The target is a transcriptional regulator of the Lrp/AsnC family, from Actinomycetes. Its binding site consists of a helix and a neighbouring strand whose backbone is available for pairing.

Target sequence: MDEIDQTIVNLLRTDGRTSYAELARRVGLTAPSVQDRVTKLEKNGIITGYKAVVDSETIGLGITALIGIIPDNSADHLDICERLRAIPQIESCYFLAGVECYQLKVRVPKMGDLETLIHRVGAIPGVAQTRTTITLSTKWEDRPQPVPPEQAGP

The starting design, a 93-residue minibinder: GEEERRLEIRAPGASPSEIAMSRLFQYVEEALERDDDLAITIDNNRLGEDRAELRVVLRRADDGDGEEIASRTYRAERNEDGTISLRIRSRSR

All structures and binding outcomes here come from computation, not measurement.

The binder's first helix lies against the target helix, with its Phe25 touching target Met111, Leu114, Glu115 and Ile118. On its second strand, Ile40, Ile42, Asn44 and Arg46 form backbone hydrogen bonds with target Ile134, Thr132, Thr130 and Ala128, respectively. All mutations are in the binder, and residues numbered above 93 belong to the target.

## Mutant 1

Methionine 21 changes to lysine, serine 22 to alanine and aspartate 37 to methionine. Met21 rests against target Glu115 and Ile118, Ser22 makes a backbone hydrogen bond to Glu115, and Asp37, in a loop, has no lasting contact.

As a result of these mutations, predicted affinity decreases sharply. Lys21 reaches Glu115, Ile118 and His119, but Ala22 only grazes Glu115, as Met37 does Leu136. Binder Glu18 and Ala61 lose their packing. A charge beside hydrophobic Ile118 may be costly, though its effect is not isolated.

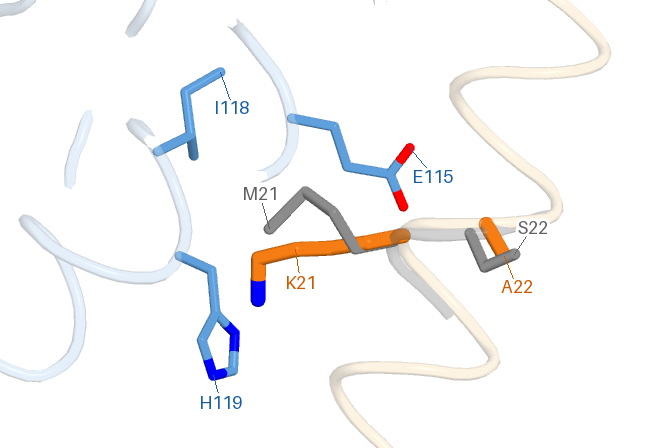
Methionine 21 to lysine and serine 22 to alanine near Glu115, Ile118 and His119, with old side chains gray, new ones orange and target residues blue. The close-ups each come from a single predicted structure, whose polar contacts are dashed; the description keeps to bonds found in a majority of the models.

## Mutant 2

Isoleucine 42, whose backbone pairs with target Thr132, changes to tyrosine.

Per the model, binding moves far downward relative to the best design so far, still the starting one. The binder cannot be placed reliably. Perhaps the aromatic ring is too large for the space near target Ile118 and Ile134.

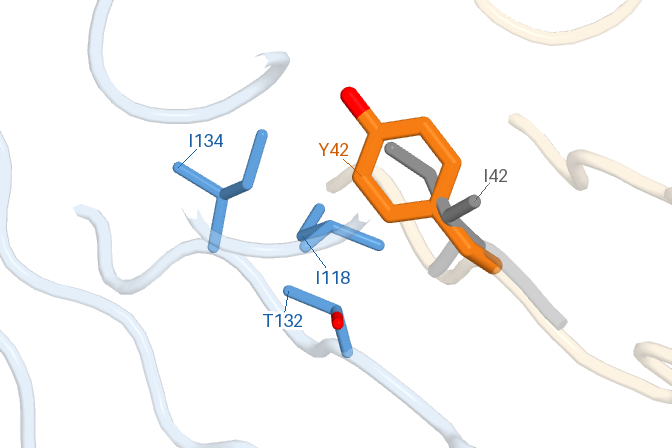
Isoleucine 42 to tyrosine, overlaid on the earlier pose, with target Ile118, Thr132 and Ile134.

## Mutant 3

The mutations are glutamate 18 to serine, asparagine 45 to histidine and arginine 46 to glutamate. Glu18 touches target His119, and Asn45 touches Gln129. Arg46 pairs with Ala128 and hydrogen-bonds to the backbone of Gly122 and Ala123.

In this model, the mutations appear to leave the binder much worse at binding the target. Ser18 and His45 make only faint contacts, and Glu46 holds none. The end of a helix exposes carbonyl oxygens, which plausibly suit a positive hydrogen-bond donor better than a carboxylate.

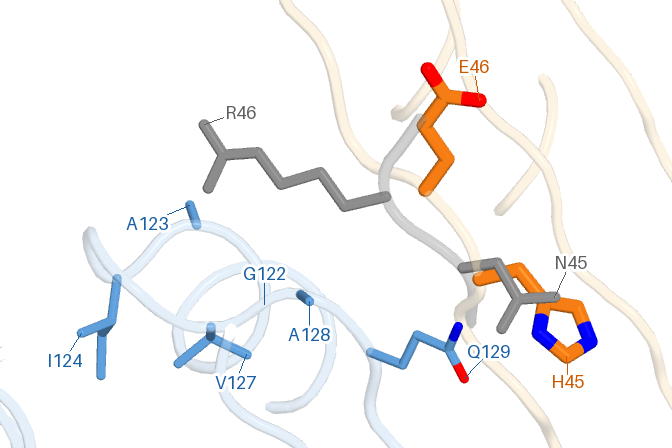
Arginine 46 to glutamate and asparagine 45 to histidine, near target Gly122, Ala123, Ala128 and Gln129.

## Mutant 4

Along the strand, threonine 41 changes to asparagine, isoleucine 42 to glutamine and asparagine 44 to histidine. Thr41 leans on target Arg131, while the other two pair with Thr132 and Thr130.

It would seem that this leaves computed affinity much lower, and no dependable bound structure emerges. Threonine and isoleucine branch at the beta carbon, which favors strands, so replacing both may loosen the pairing edge.

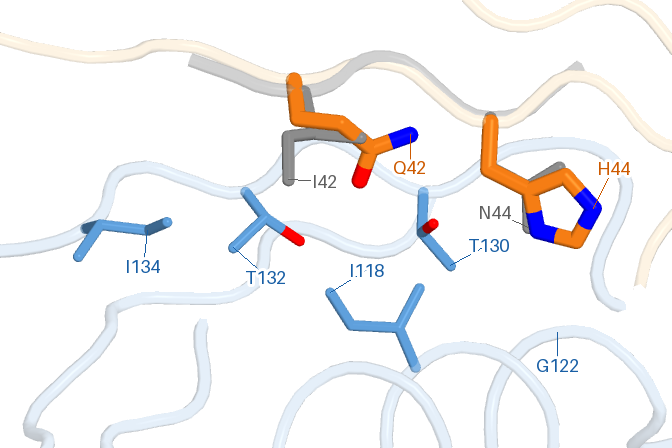
Asparagine 44 to histidine and isoleucine 42 to glutamine, near target Ile118, Thr130 and Thr132.

## Mutant 5

Glutamate 18 changes to glutamine, asparagine 44 to leucine and arginine 46 to lysine. Glu18 meets target His119, Asn44 pairs with Thr130, and Arg46 engages Gly122, Ala123 and Ala128.

The prediction marks this as probably a neutral change, so the starting design stays. Leu44 keeps the pairing and adds packing against Thr130. Gln18 only brushes His119, Lys46 has no stable partner, and binder Asn45 leaves Gln129. New contacts may compensate: binder Ser17 hydrogen-bonds to His119, and binder Leu47 meets Gly122 and Ala123.

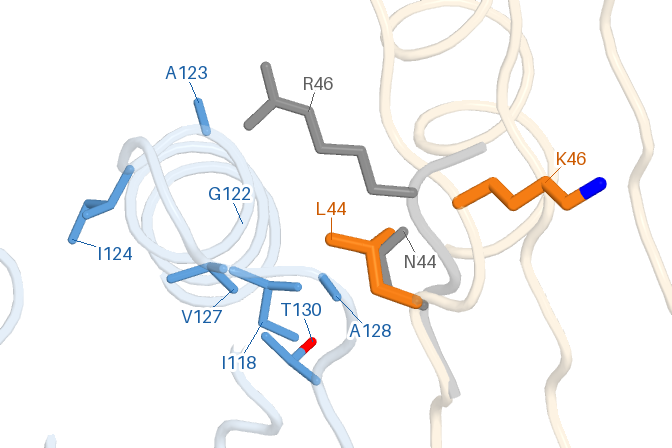
Asparagine 44 to leucine and arginine 46 to lysine, near target Gly122, Ala123, Ala128 and Thr130.

## Mutant 6

Here glutamate 18 goes to alanine, isoleucine 42 to aspartate and arginine 46 to isoleucine. The original residues contact target His119, Thr132 and the region from Gly122 to Ala128, respectively.

As a result, modelled affinity falls steeply, and the binder's position becomes uncertain. A charge at position 42 and the loss of arginine's hydrogen-bond donors are both possible causes.

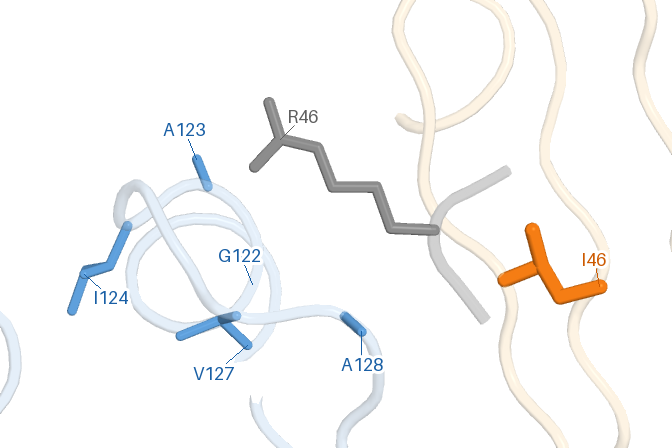
Arginine 46 to isoleucine, overlaid on the earlier pose, with target Gly122, Ala123 and Ala128.

## Mutant 7

Methionine 21 changes to leucine, serine 22 to arginine and threonine 41 to valine. Met21 touches target Glu115 and Ile118, Ser22 hydrogen-bonds to Glu115, and Thr41 lies against Arg131.

Per the model, binding moves upward, and all three mutations enter the best design so far. Leu21 sits against Ile118 and His119, Arg22 forms a salt bridge with Glu115, and Val41 touches Arg131 and Thr133, although binder Arg46 loses its packing against Ala128. Charge pairing and nonpolar packing probably help, but no single mutation can take the credit.

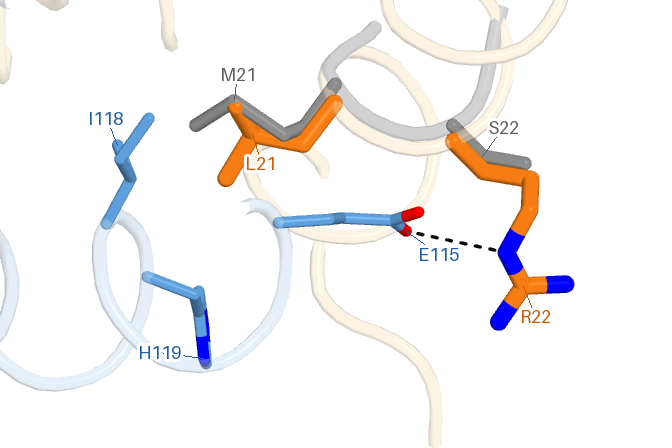
Methionine 21 to leucine and serine 22 to arginine, with target Glu115, Ile118 and His119.

## Mutant 8

The mutations are arginine 22 to isoleucine, leucine 32 to lysine and leucine 38 to alanine. Arg22 bridges to target Glu115, while the leucines just graze Met111 and Leu136, respectively.

In this model, the binder appears far worse at binding, with no trustworthy placement. Isoleucine cannot form the salt bridge, and the leucines may also support the binder's own fold.

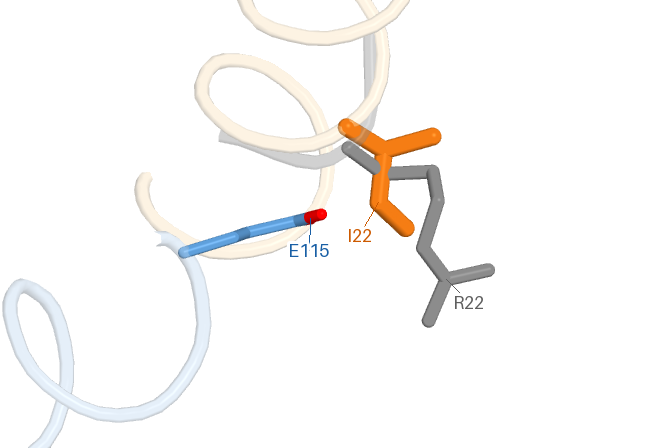
Arginine 22 to isoleucine, beside target Glu115.

## Mutant 9

On the helix, glutamate 18 changes to lysine, arginine 22 to isoleucine and glutamate 29 to histidine. Their target partners are His119, Glu115 and Met111, in that order.

These mutations would seem to leave predicted affinity far lower. Lys18 and Ile22 merely skim the target and His29 has no persistent contact, though binder Ser15 gains a hydrogen bond to His119. The missing salt bridge is again a likely contributor.

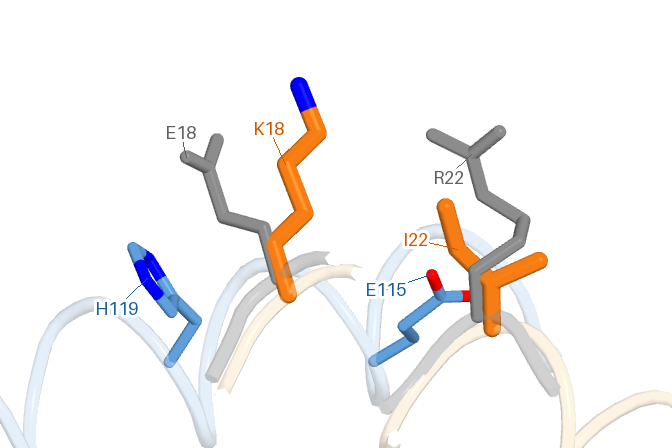
Glutamate 18 to lysine and arginine 22 to isoleucine, with target Glu115 and His119.

## Mutant 10

Serine 17 changes to tyrosine, arginine 22 to asparagine and glutamate 29 to tyrosine. Ser17 lightly contacts target His119, Arg22 pairs with Glu115, and Glu29 rests on Met111.

By prediction, this is probably a much worse binder, and its bound arrangement is unresolved. Two bulky rings may crowd the helices just as the charge pair disappears.

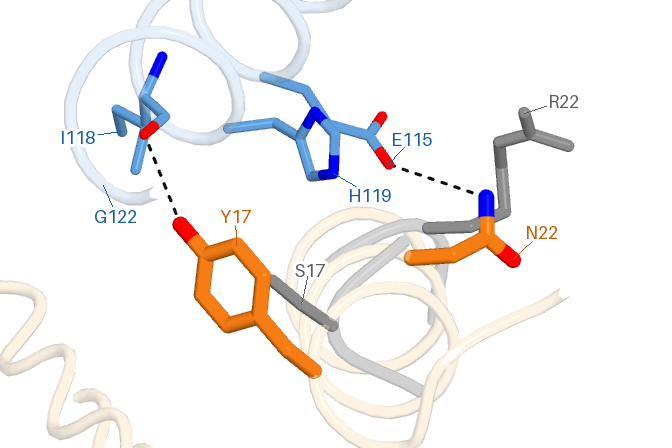
Serine 17 to tyrosine and arginine 22 to asparagine, with target Glu115, Ile118, His119 and Gly122.

## Mutant 11

Isoleucine 42, the backbone partner of target Thr132, changes to asparagine.

As a result of this one mutation, expected affinity decreases greatly. Asn42 still pairs with Thr132, but contacts farther along shift. Binder Asn45 moves from Gln129 to Thr130, Asp43 loses its salt bridge with target Arg131, and Arg46 unpairs from Ala128. Isoleucine may therefore help keep the strand aligned.

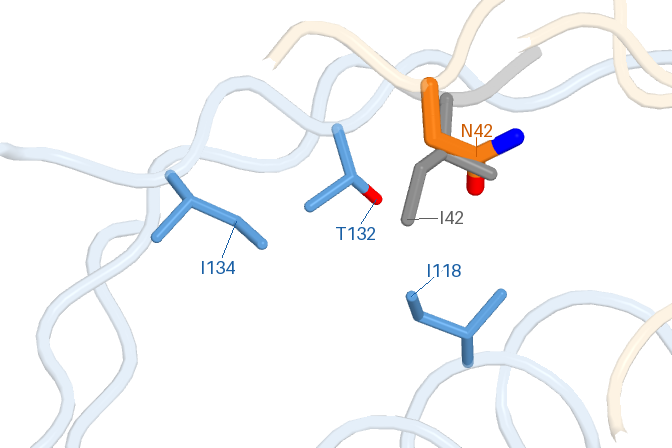
Isoleucine 42 to asparagine, with target Ile118, Thr132 and Ile134.

## Mutant 12

Isoleucine 42, opposite target Thr132, now changes to its isomer leucine.

Per the model, binding moves downward from the best design so far, though less than with asparagine. Leu42 pairs with and packs against Thr132, while binder Val41 loses Thr133. These small differences explain little, but the outcome suggests that beta branching matters as well as hydrophobicity.

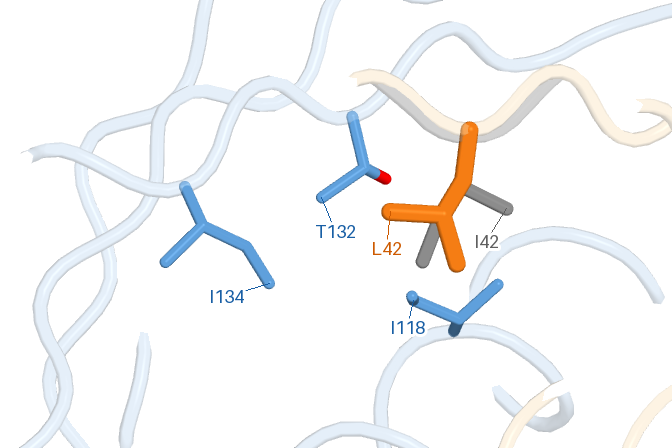
Isoleucine 42 to leucine, with target Ile118, Thr132 and Ile134.

## Mutant 13

Asparagine 45, which lies against target Gln129, changes to arginine.

In this model, the mutation appears to leave the binder better at binding the target, and it joins the best design so far. Arg45 touches the same Gln129, so the contacts do not explain the gain. Arginine's greater tendency to form strands is one possibility.

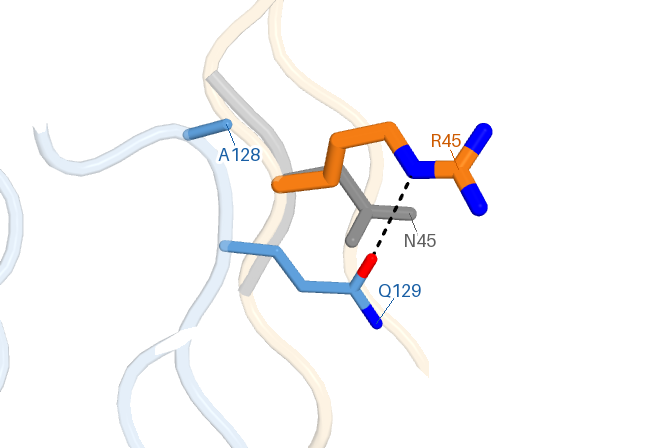
Asparagine 45 to arginine, with target Ala128 and Gln129.

## Mutant 14

Arginine 46 changes to lysine. The arginine hydrogen-bonds to the backbone of target Gly122, touches Ala123 and pairs with Ala128.

It would seem that lysine leaves predicted affinity about where it was, and arginine is retained. Lys46 keeps the bonds to Gly122 and Ala128, trading the Ala123 contact for a hydrogen bond to the Val127 backbone. Either long, positive side chain apparently serves.

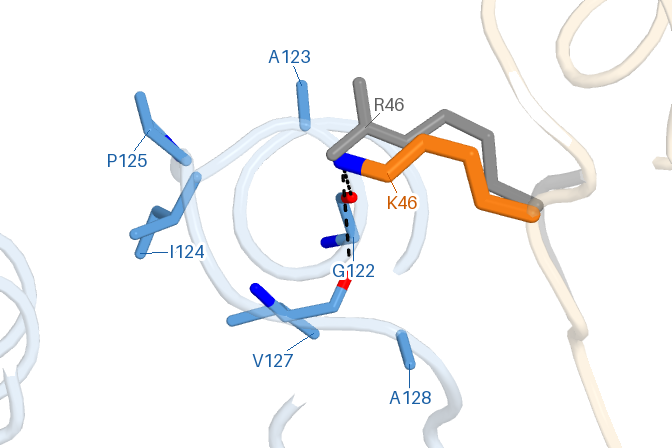
Arginine 46 to lysine, near target Gly122, Ala123, Val127 and Ala128.

## Mutant 15

Arginine 22 changes to tyrosine, phenylalanine 25 to asparagine and arginine 46 to tryptophan. Arg22 bridges to target Glu115, Phe25 covers Met111, Leu114, Glu115 and Ile118, and Arg46 holds Gly122, Ala123 and Ala128.

The computed verdict is probably a far worse binder. Tyr22 packs against Glu115 without a salt bridge, and Asn25 misses Leu114 and Ile118. Trp46 spreads over both target helix and strand and hydrogen-bonds to Thr130, while binder Asn44 loses a contact with Ile118. Tryptophan's added contacts seemingly cannot offset the lost hydrophobic cover and charge pairing.

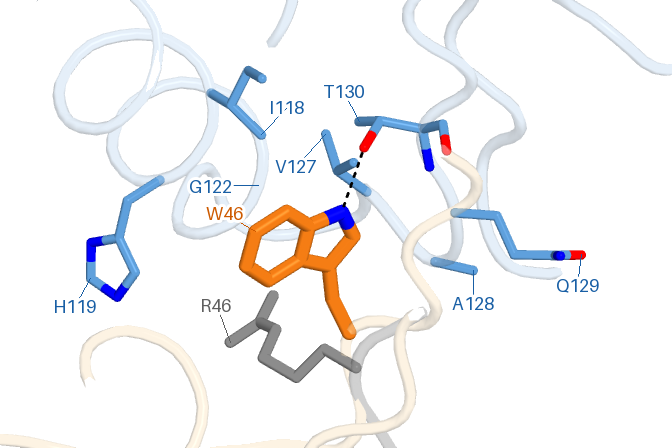
Arginine 46 to tryptophan, near target Ile118, His119, Gly122, Ala128 and Thr130.

## Mutant 16

Glutamate 18 to glutamine, asparagine 44 to leucine and arginine 46 to lysine return, now on the updated design. Glu18 touches target His119, Asn44 meets Ile118 and Thr130, and Arg46 engages Gly122, Ala123 and Ala128.

With these mutations, predicted affinity roughly holds, and they are not carried forward. Gln18 stays against His119, Leu44 keeps Thr130 but loses Ile118, and Lys46 bonds to Gly122, Val127 and Ala128. The preserved strand pairing may explain the tolerance.

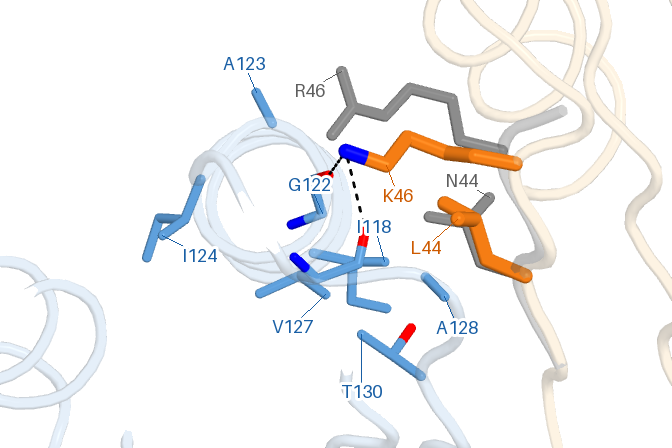
Arginine 46 to lysine and asparagine 44 to leucine, near target Ile118, Gly122, Val127, Ala128 and Thr130.

## The best design and its interface

The best design overall combines methionine 21 to leucine, serine 22 to arginine, threonine 41 to valine and asparagine 45 to arginine. It is predicted to bind far better than the starting design, with a confidently modelled interface.

Final sequence: GEEERRLEIRAPGASPSEIALRRLFQYVEEALERDDDLAIVIDNRRLGEDRAELRVVLRRADDGDGEEIASRTYRAERNEDGTISLRIRSRSR

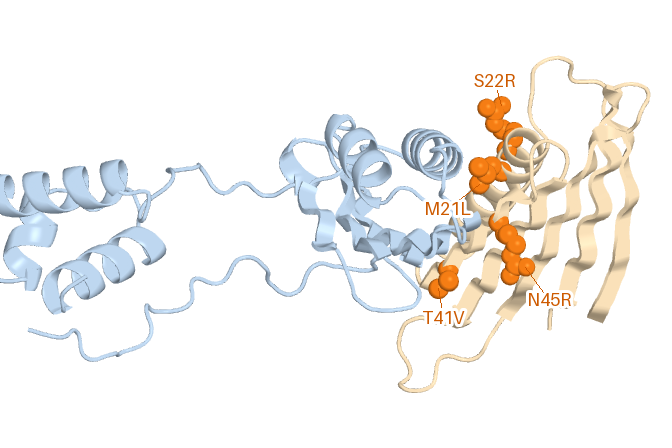
The final complex, with the target pale blue, the binder pale orange and side chains that differ from the start as orange spheres.

The predictions favor a binder strand that pairs with the target through positions 40, 42, 44 and 46. Isoleucine beats every replacement tried alone at 42, and arginine is preferred to asparagine at 45. Val41 and Asp43 meet target Arg131, the latter through a salt bridge. Position 46 suits arginine or lysine, which can donate hydrogen bonds to the target backbone around Gly122.

On the binder helix, the favored arrangement sets hydrophobic Leu21 and Phe25 against the patch around target Ile118, and positive Arg22 opposite Glu115, although this evidence comes from combined mutations. Glutamine at 18 and leucine at 44 appear tolerated. The predictions argue against polar or bulky aromatic residues at 42 and, less directly, against lysine at 21, an acid at 46, or giving up Arg22 or Phe25.